The target was heat stress transcription factor A-4a of radish (Raphanus sativus), a member of a family that regulates the cellular response to heat. The sequence used may represent a single domain of the protein.

Target sequence: MVHEYPKGLCSFYSDIYEVVDDPSLDSIISWSKSNKGFVIWNPQELIEKRIVSRFFCRELSQFISDVELFGFRRVKGSKHMKFTNANFVRGQPDLLKKMQSETSFARFKKRRRAARAKAQVEERLQRLQI

The site was largely helical, with a few residues contributed by loops, and combined exposed phenylalanines with a run of arginines. The binder was a nanobody of 125 residues, numbered here sequentially along its chain rather than by an antibody convention.

Starting nanobody: QVQLVESGGGLVQTGGSLRLSCAASGRTQYLFSAGWFRQAPGKEREFVSSINFNDGSTFYANSVKGRFTISRDNAKNTVYLQMNSLKAEDTAVYYCAAPLFGPDDVDNEEMYEYWGQGTQVTVSS

Folding the sequences together gives this model.
């Protein structure tokens, strides 16, 4: 099935949406029960069948790192690898642009917080040298 | 996930030229633009130039238009800044930067996720 995606969308989002939405892959990777995220049922087959090759990944750890970089959060305590984002919703691909924008803003805030924390540490160290 | 390394800085006389390089490595497949920023001593970091990898469009700060040219070698994952007719005012640390996503405002440093360590350019008279 071919979806029309918003202009300016990074291909990671359209690619992950298509992989998760593909019913032929449901035994390996599929929508979560809530339809607001996805589950990796069989990580070994995900790699061996080269399902993640469209993400330029050869190893599971690379794929998981990209998934989190692009705004998914891993669900704690899940029996299987489960990932969620409020704007990654079955049947609503138009939300993917919002996911991208919110991820960009969240990462900017993280960098600003880190920069402020570093400046405070450096100020404290300077005071201790006096 | 992406590392940027600048090179090509140095000491040059007024009117001279330098070519800066920015080599990208790591998970570069989703990079879709890159830019140059610079910071002179005691000043805020400012936008210099950017290039869009998909359509090749380029943008320049007014202070460098006509003197600087940004370009890309897709095969080498490398972006260049050719700096001609250099002036004392061009003395700065030059940083290569890339966004995680394509920013609407190419001159807004807040949208750039990845940054190099910088390379010093010094223009003497």
């Amino acid at each position: 099935m071919v979806h029309e995606y918003p202009k300016g969308l990074c291909s990671f989002y359209s690619d992950i949406y298509e992989v998760v939405d593909d019913p032929s892959l449901d035994s390996i990777i599929s929508w979560s029960k809530s339809n607001k995220g996805f589950v990796i049922w069989n990580p070994q087959e995900l790699i061996e069948k080269r399902i993640v090759s469209r993400f330029f990944c050869r190893e599971l750890s690379q794929f998981i790192s990209d998934v989190e970089l692009f705004g998914f959060r891993r669900v704690k305590g899940s029996k299987h690898m489960k990932f969620t984002n409020a704007n990654f919703v079955r049947g609503q691909p138009d939300l993917l642009k919002k996911m991208q924008s919110e991820t960009s803003f969240a990462r900017f805030k993280k960098r600003r917080r880190a920069a402020r924390a570093k400046a405070q540490v450096e100020e404290r160290l300077q005071r201790l040298q006096i | 996930q992406v590392q940027l390394v600048e090179s090509g800085g140095g000491l040059v006389q007024t009117g001279g030229s330098l070519r800066l390089s920015c080599a990208a490595s790591g998970r570069t497949q989703y990079l879709f633009s890159a830019g140059w920023f610079r910071q002179a001593p005691g000043k805020e970091r400012e936008f210099v130039s950017s290039i869009n990898f998909n359509d090749g469009s380029t943008f320049y700060a007014n202070s460098v238009k006509g003197r600087f040219t940004i370009s890309r070698d897709n095969a080498k994952n490398t972006v260049y800044l050719q700096m001609n007719s250099l002036k004392a005012e061009d003395t700065a640390v030059y940083y290569c930067a890339a966004p995680l996503f394509g920013p609407d405002d190419v001159d807004n440093e807040e949208m750039y996720e990845y940054w190099g360590q910088g390379t010093q350019v010094t223009v003497s008279s």

All structures were computed, and the effect of every mutation was deduced from how a model rated the interface, with nothing measured. Each mutant was made from, and compared with, the best design up to that point, called the reference. The starting nanobody was the first reference, and it met the target mainly through its CDR1 and CDR3 loops.

The first mutation, R27S, fell in CDR1, where Arg27 formed a salt bridge with the target's Asp66 and hydrogen bonds to the backbone of Phe55 and Phe56. According to the model, it probably lowered affinity by a wide margin. The mutant could not be placed on the target with any confidence, so its contacts were unknown. Serine has neither the charge nor the reach of arginine, and its introduction presumably removed a polar anchor for the loop.

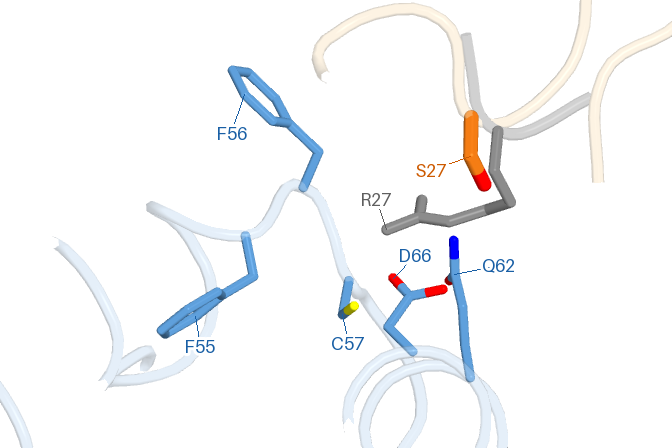
R27S near target Phe55, Phe56 and Asp66, with the old side chain in gray, the new one in orange and the target's residues in blue. Dashes in these pictures mark polar contacts in a single prediction; a bond that most other predictions lack is treated as absent in the text.

In CDR3, F101L replaced a ring that lay against Cys10, Tyr13, Phe70, Gln100, Thr103 and Ser104 of the target. The mutation likely left complex formation about the same in the prediction, and the reference stood. Leucine kept Phe70, Thr103 and Ser104 but gave up the others, while the binder's Glu113 gained packing against Arg111. Aromaticity was apparently dispensable if a suitable nonpolar group occupied the pocket.

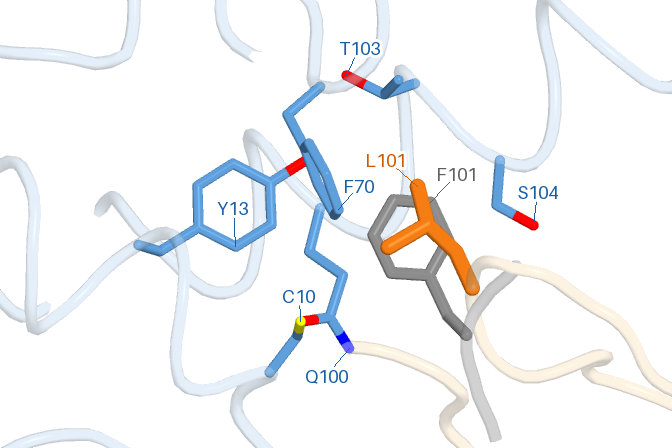
F101L among target Cys10, Tyr13, Phe70, Gln100, Thr103 and Ser104.

E113Y altered a CDR3 glutamate that rested on the target's Arg107 and made salt bridges with both it and Arg111. Next to the reference, this mutant was predicted to bind less well. Tyrosine lay against the same arginines and reached Leu69, but the salt bridges were gone, as was the hydrogen bond between the backbone of the binder's Glu110 and Arg111. The added surface seemed a poor exchange for complementary charge.

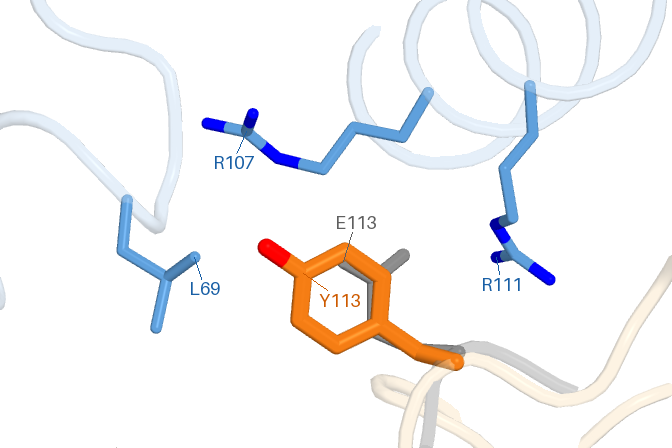
E113Y beside target Leu69, Arg107 and Arg111.

E113T put a small, neutral side chain in place of the same arginine-paired glutamate. With threonine swapped in, the nanobody ended up a weaker binder in the model. The new residue only grazed Arg111, and fresh packing of the binder's Tyr30 on Phe56 did not compensate. That large and small neutral residues both fell short pointed to the carboxylate as the useful feature.

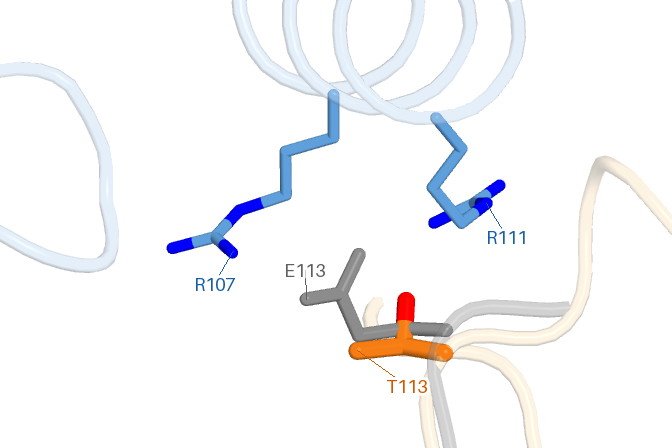
E113T with target Arg107 and Arg111.

The double mutant F101Q/Y114I changed both the phenylalanine in the pocket around target Phe70 and a CDR3 tyrosine that merely brushed Leu69. The direction of predicted binding was steeply downward, and no reliable arrangement of the complex emerged. Burying a polar amide in place of the ring was a plausible cause, but neither mutation was tested alone, so the loss could not be assigned.

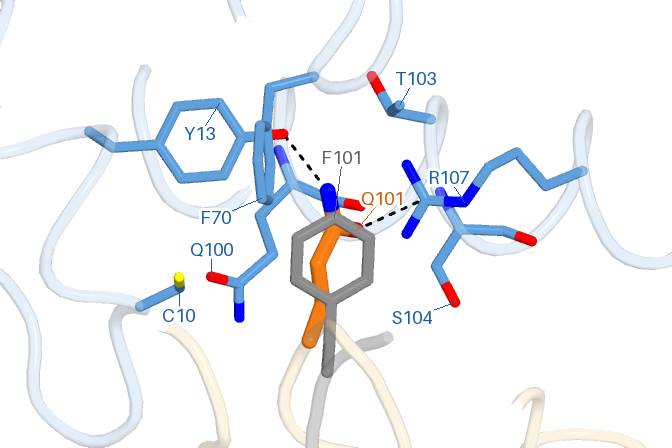
F101Q, from the double mutant, with target Tyr13, Phe70, Gln100, Thr103 and Ser104.

F101T was a single mutation of that ring, which spanned the pocket from Cys10 and Tyr13 to Ser104. Owing to it, the modelled interaction was undermined. Threonine touched Phe70 and Gln100 and hydrogen-bonded to Ser104, and the binder's Tyr30 picked up Ser11 and Phe56. A short, partly polar side chain probably filled too little of the pocket for the hydrogen bond to repay the loss.

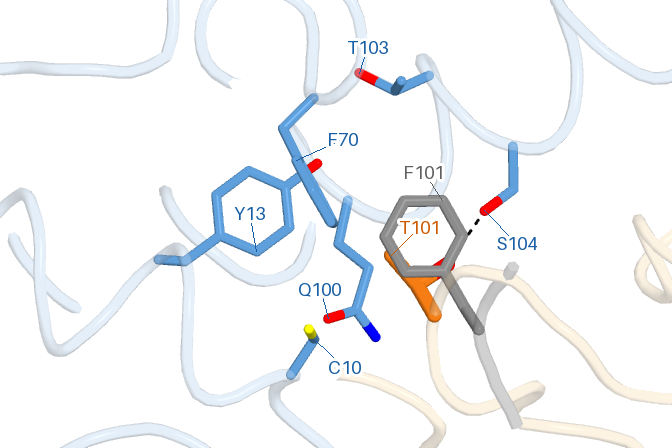
F101T among target Cys10, Tyr13, Phe70, Gln100, Thr103 and Ser104.

Y30F removed the hydroxyl from a CDR1 tyrosine that nestled against the target's Cys10, Phe12 and Phe70. Per the model, this probably reduced affinity. Phenylalanine retained the aromatic neighbours but no longer reached Cys10. The hydroxyl may have completed the fit at that edge, although no hydrogen bond had been identified for it.

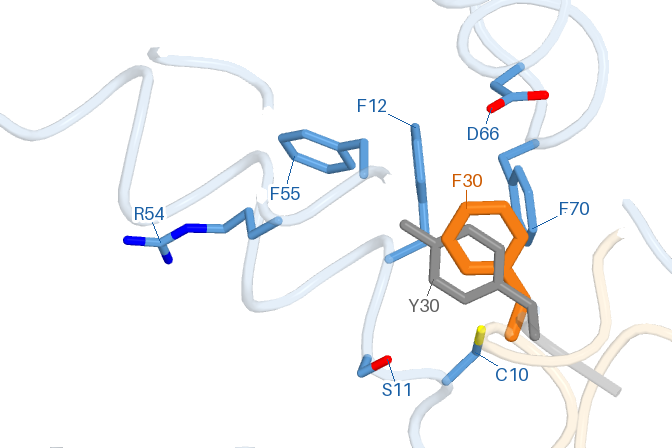
Y30F with target Cys10, Phe12 and Phe70.

F101Y made the converse change, adding a hydroxyl to the ring seated among target Tyr13, Phe70 and their neighbours. It likely disfavored formation of the computed complex. Tyrosine kept Gln100 and Ser104 and hydrogen-bonded to the backbone of the latter, but lost Cys10, Tyr13, Phe70 and Thr103. The polar tip seemed to draw the ring away from the hydrophobic wall of the pocket.

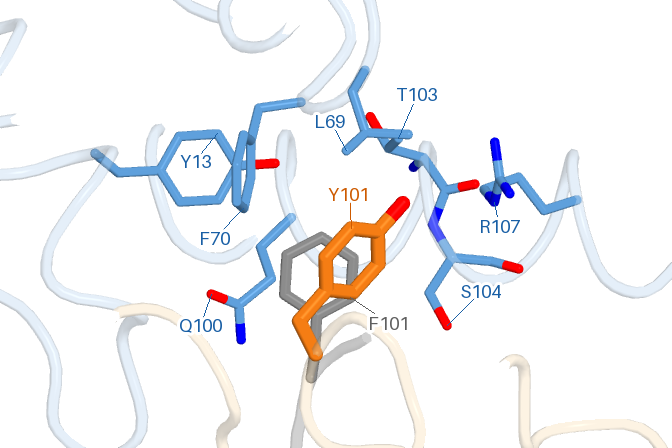
F101Y with target Tyr13, Phe70, Gln100, Thr103 and Ser104.

E110L concerned a CDR3 glutamate whose side chain lay on the target's Phe108 and whose backbone hydrogen-bonded to Arg111. Compared with the reference, the mutant was predicted to bind better, and it became the new reference. Leucine preserved both contacts and added packing on Arg112, while the binder's Gln29 gained a hydrogen bond to the backbone of Phe55. Despite the nearby arginines, this glutamate had formed no salt bridge, and a hydrocarbon probably suited the face of Phe108 better.

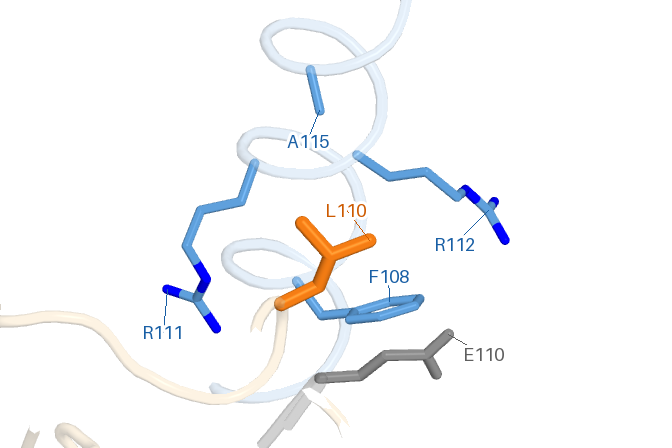
E110L with target Phe108, Arg111, Arg112 and Ala115.

The adjacent mutation, M111V, shortened a methionine that also leaned on target Phe108. With valine swapped in, the nanobody was expected to bind much like the reference, which was retained. Valine still met Phe108, suggesting that a small hydrophobic residue sufficed to maintain this contact.

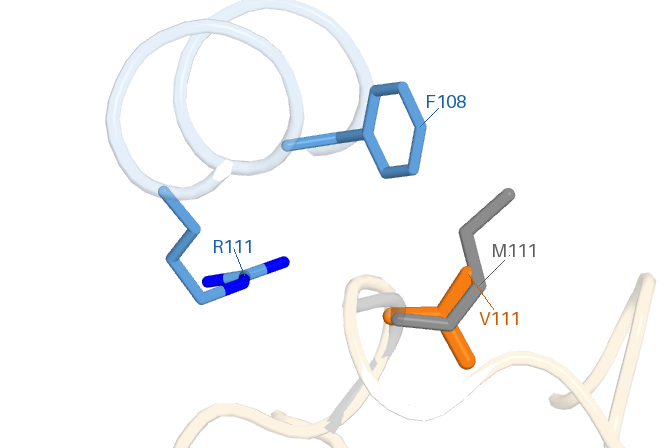
M111V beside target Phe108 and Arg111.

M111W/E113D enlarged that methionine on Phe108 and shortened the glutamate bridged to target Arg107 and Arg111. Predicted binding moved upward, and both mutations were carried forward. Tryptophan spread over Ser104, Phe105 and Phe108, and aspartate kept the salt bridges. Elsewhere, the binder's Tyr30 gained Phe56 and its Leu100 gained Arg107, while Gln29 lost its hydrogen bond to Phe55. Wider aromatic coverage with the charge conserved was a reasonable explanation, though the contribution of each mutation remained unresolved.

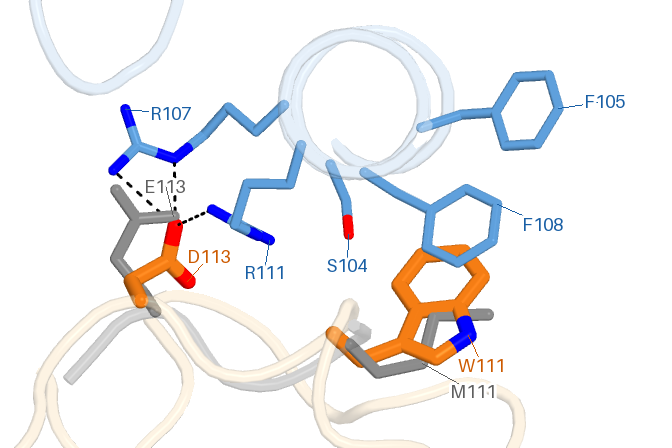
M111W/E113D with target Ser104, Phe105, Arg107, Phe108 and Arg111.

Y112R replaced a CDR3 tyrosine that had only glancing contact with the target's Arg111. As a result, the computed interaction was weakened, and the mutation was dropped. Arginine was equally peripheral, but the binder's Phe101 exchanged Tyr13 for Arg107, and Gln1 in the framework lost a hydrogen bond to Ser65. Direct contacts did not explain the result; repulsion from the arginine-rich helix or poorer support of the loop were possibilities.

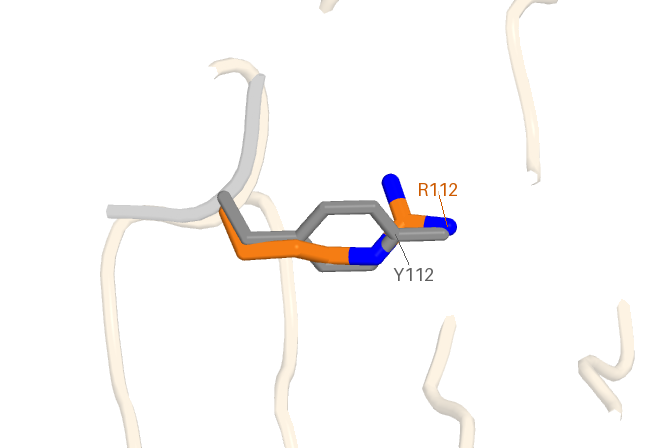
Y112R, with no target residue close enough to be drawn.

G102P changed a CDR3 glycine that scarcely met the target's Ser104. By the model's account, it probably boosted affinity, and the mutant became the reference. Proline made only light contact with Gly8, Gln100 and Ser104, while packing on Arg107 passed from the binder's Leu100 to Phe101. These contacts hardly accounted for the gain. Proline restricts the backbone, however, and may have held the loop in a shape suited to the pocket.

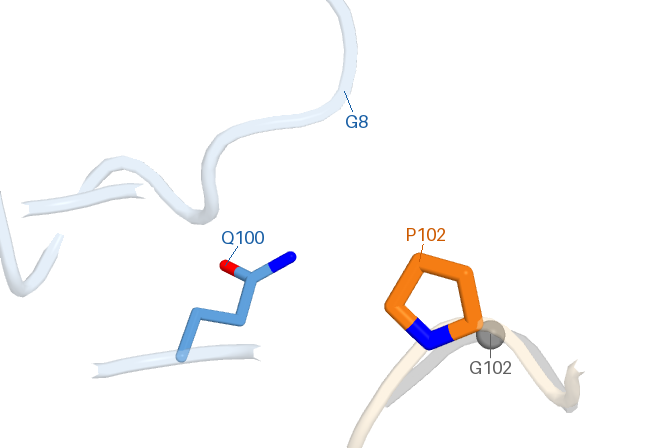
G102P near target Gly8 and Gln100.

F101I was tested in this background, where the ring contacted target Tyr13, Phe70, Gln100, Thr103, Ser104 and Arg107. The mutation likely disfavored the modelled complex and was not kept. Isoleucine lost Tyr13 and Arg107, despite gains for the binder's Tyr30 with Ser11, Pro102 with Gln100 and the Trp111 backbone with Arg111. Since leucine had been tolerated earlier, shape seemed to matter: isoleucine, like threonine, branches next to the backbone and may have fitted the pocket less well.

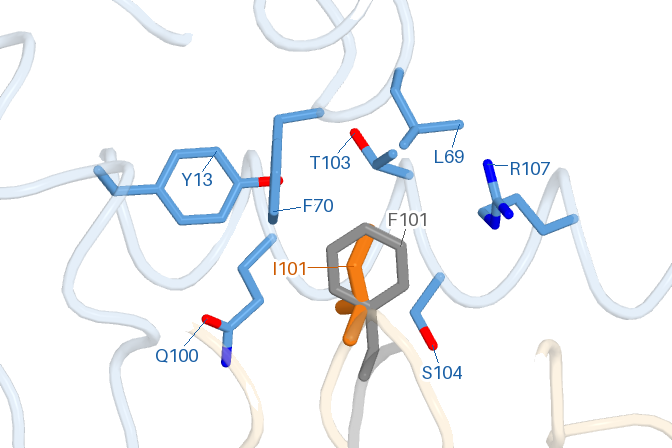
F101I with target Tyr13, Phe70, Gln100, Thr103, Ser104 and Arg107.

F101L/D105G combined leucine in the same pocket with removal of a CDR3 aspartate that had no persistent contact with the target. Set against the reference, the mutant was predicted to bind about equally well and did not replace it. Leucine kept the ring's partners apart from Arg107, which the binder's Leu100 took up, and Pro102 gained packing on Gln100 and a backbone hydrogen bond to Ser104. Gly105 stayed clear of the target. The result agreed with the earlier tolerance of leucine, although offsetting effects could not be excluded.

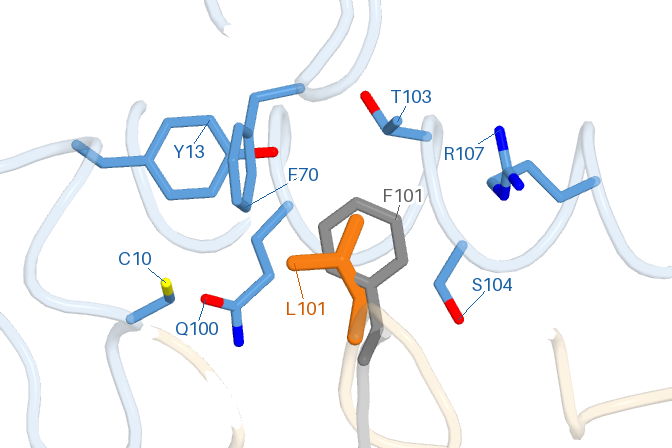
F101L, from the double mutant, with target Tyr13, Phe70, Gln100, Thr103, Ser104 and Arg107.

The best design was therefore G102P/E110L/M111W/E113D. Its predicted binding was far better than that of the starting nanobody, and its interface was modelled with confidence.

Final nanobody: QVQLVESGGGLVQTGGSLRLSCAASGRTQYLFSAGWFRQAPGKEREFVSSINFNDGSTFYANSVKGRFTISRDNAKNTVYLQMNSLKAEDTAVYYCAAPLFPPDDVDNELWYDYWGQGTQVTVSS

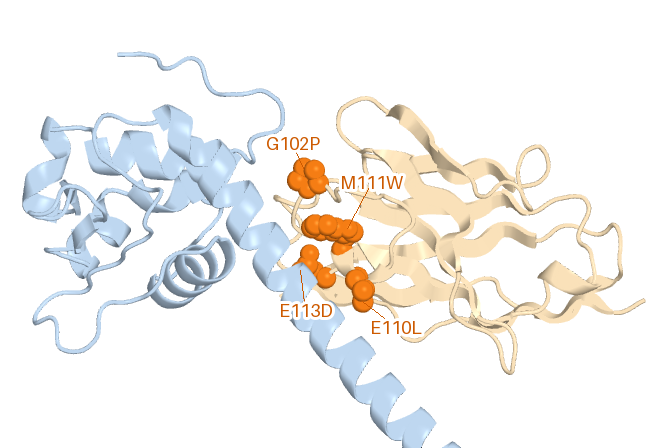
The final complex, with the target in pale blue, the binder in pale orange and the side chains that differ from the start as orange spheres.

The predictions favored a binder with hydrophobic contacts flanked by matched charges. In CDR1, they favored Arg27 against the target's Asp66 and neighbouring backbone, and Tyr30 against Cys10, Phe12, Phe56 and Phe70. In CDR3, the untested Leu100 covered Leu69 and Phe70, while position 101 called for phenylalanine or leucine, plausibly stiffened by proline at 102. The surface around target Phe105 and Phe108 suited leucine at 110 and accommodated tryptophan at 111, the latter adopted together with Asp113. Position 113 called for a carboxylate facing Arg107 and Arg111. The changes to avoid, on the same computed evidence, were serine at 27, loss of the hydroxyl at 30, polar or β-branched side chains at 101, arginine at 112 and neutral residues at 113.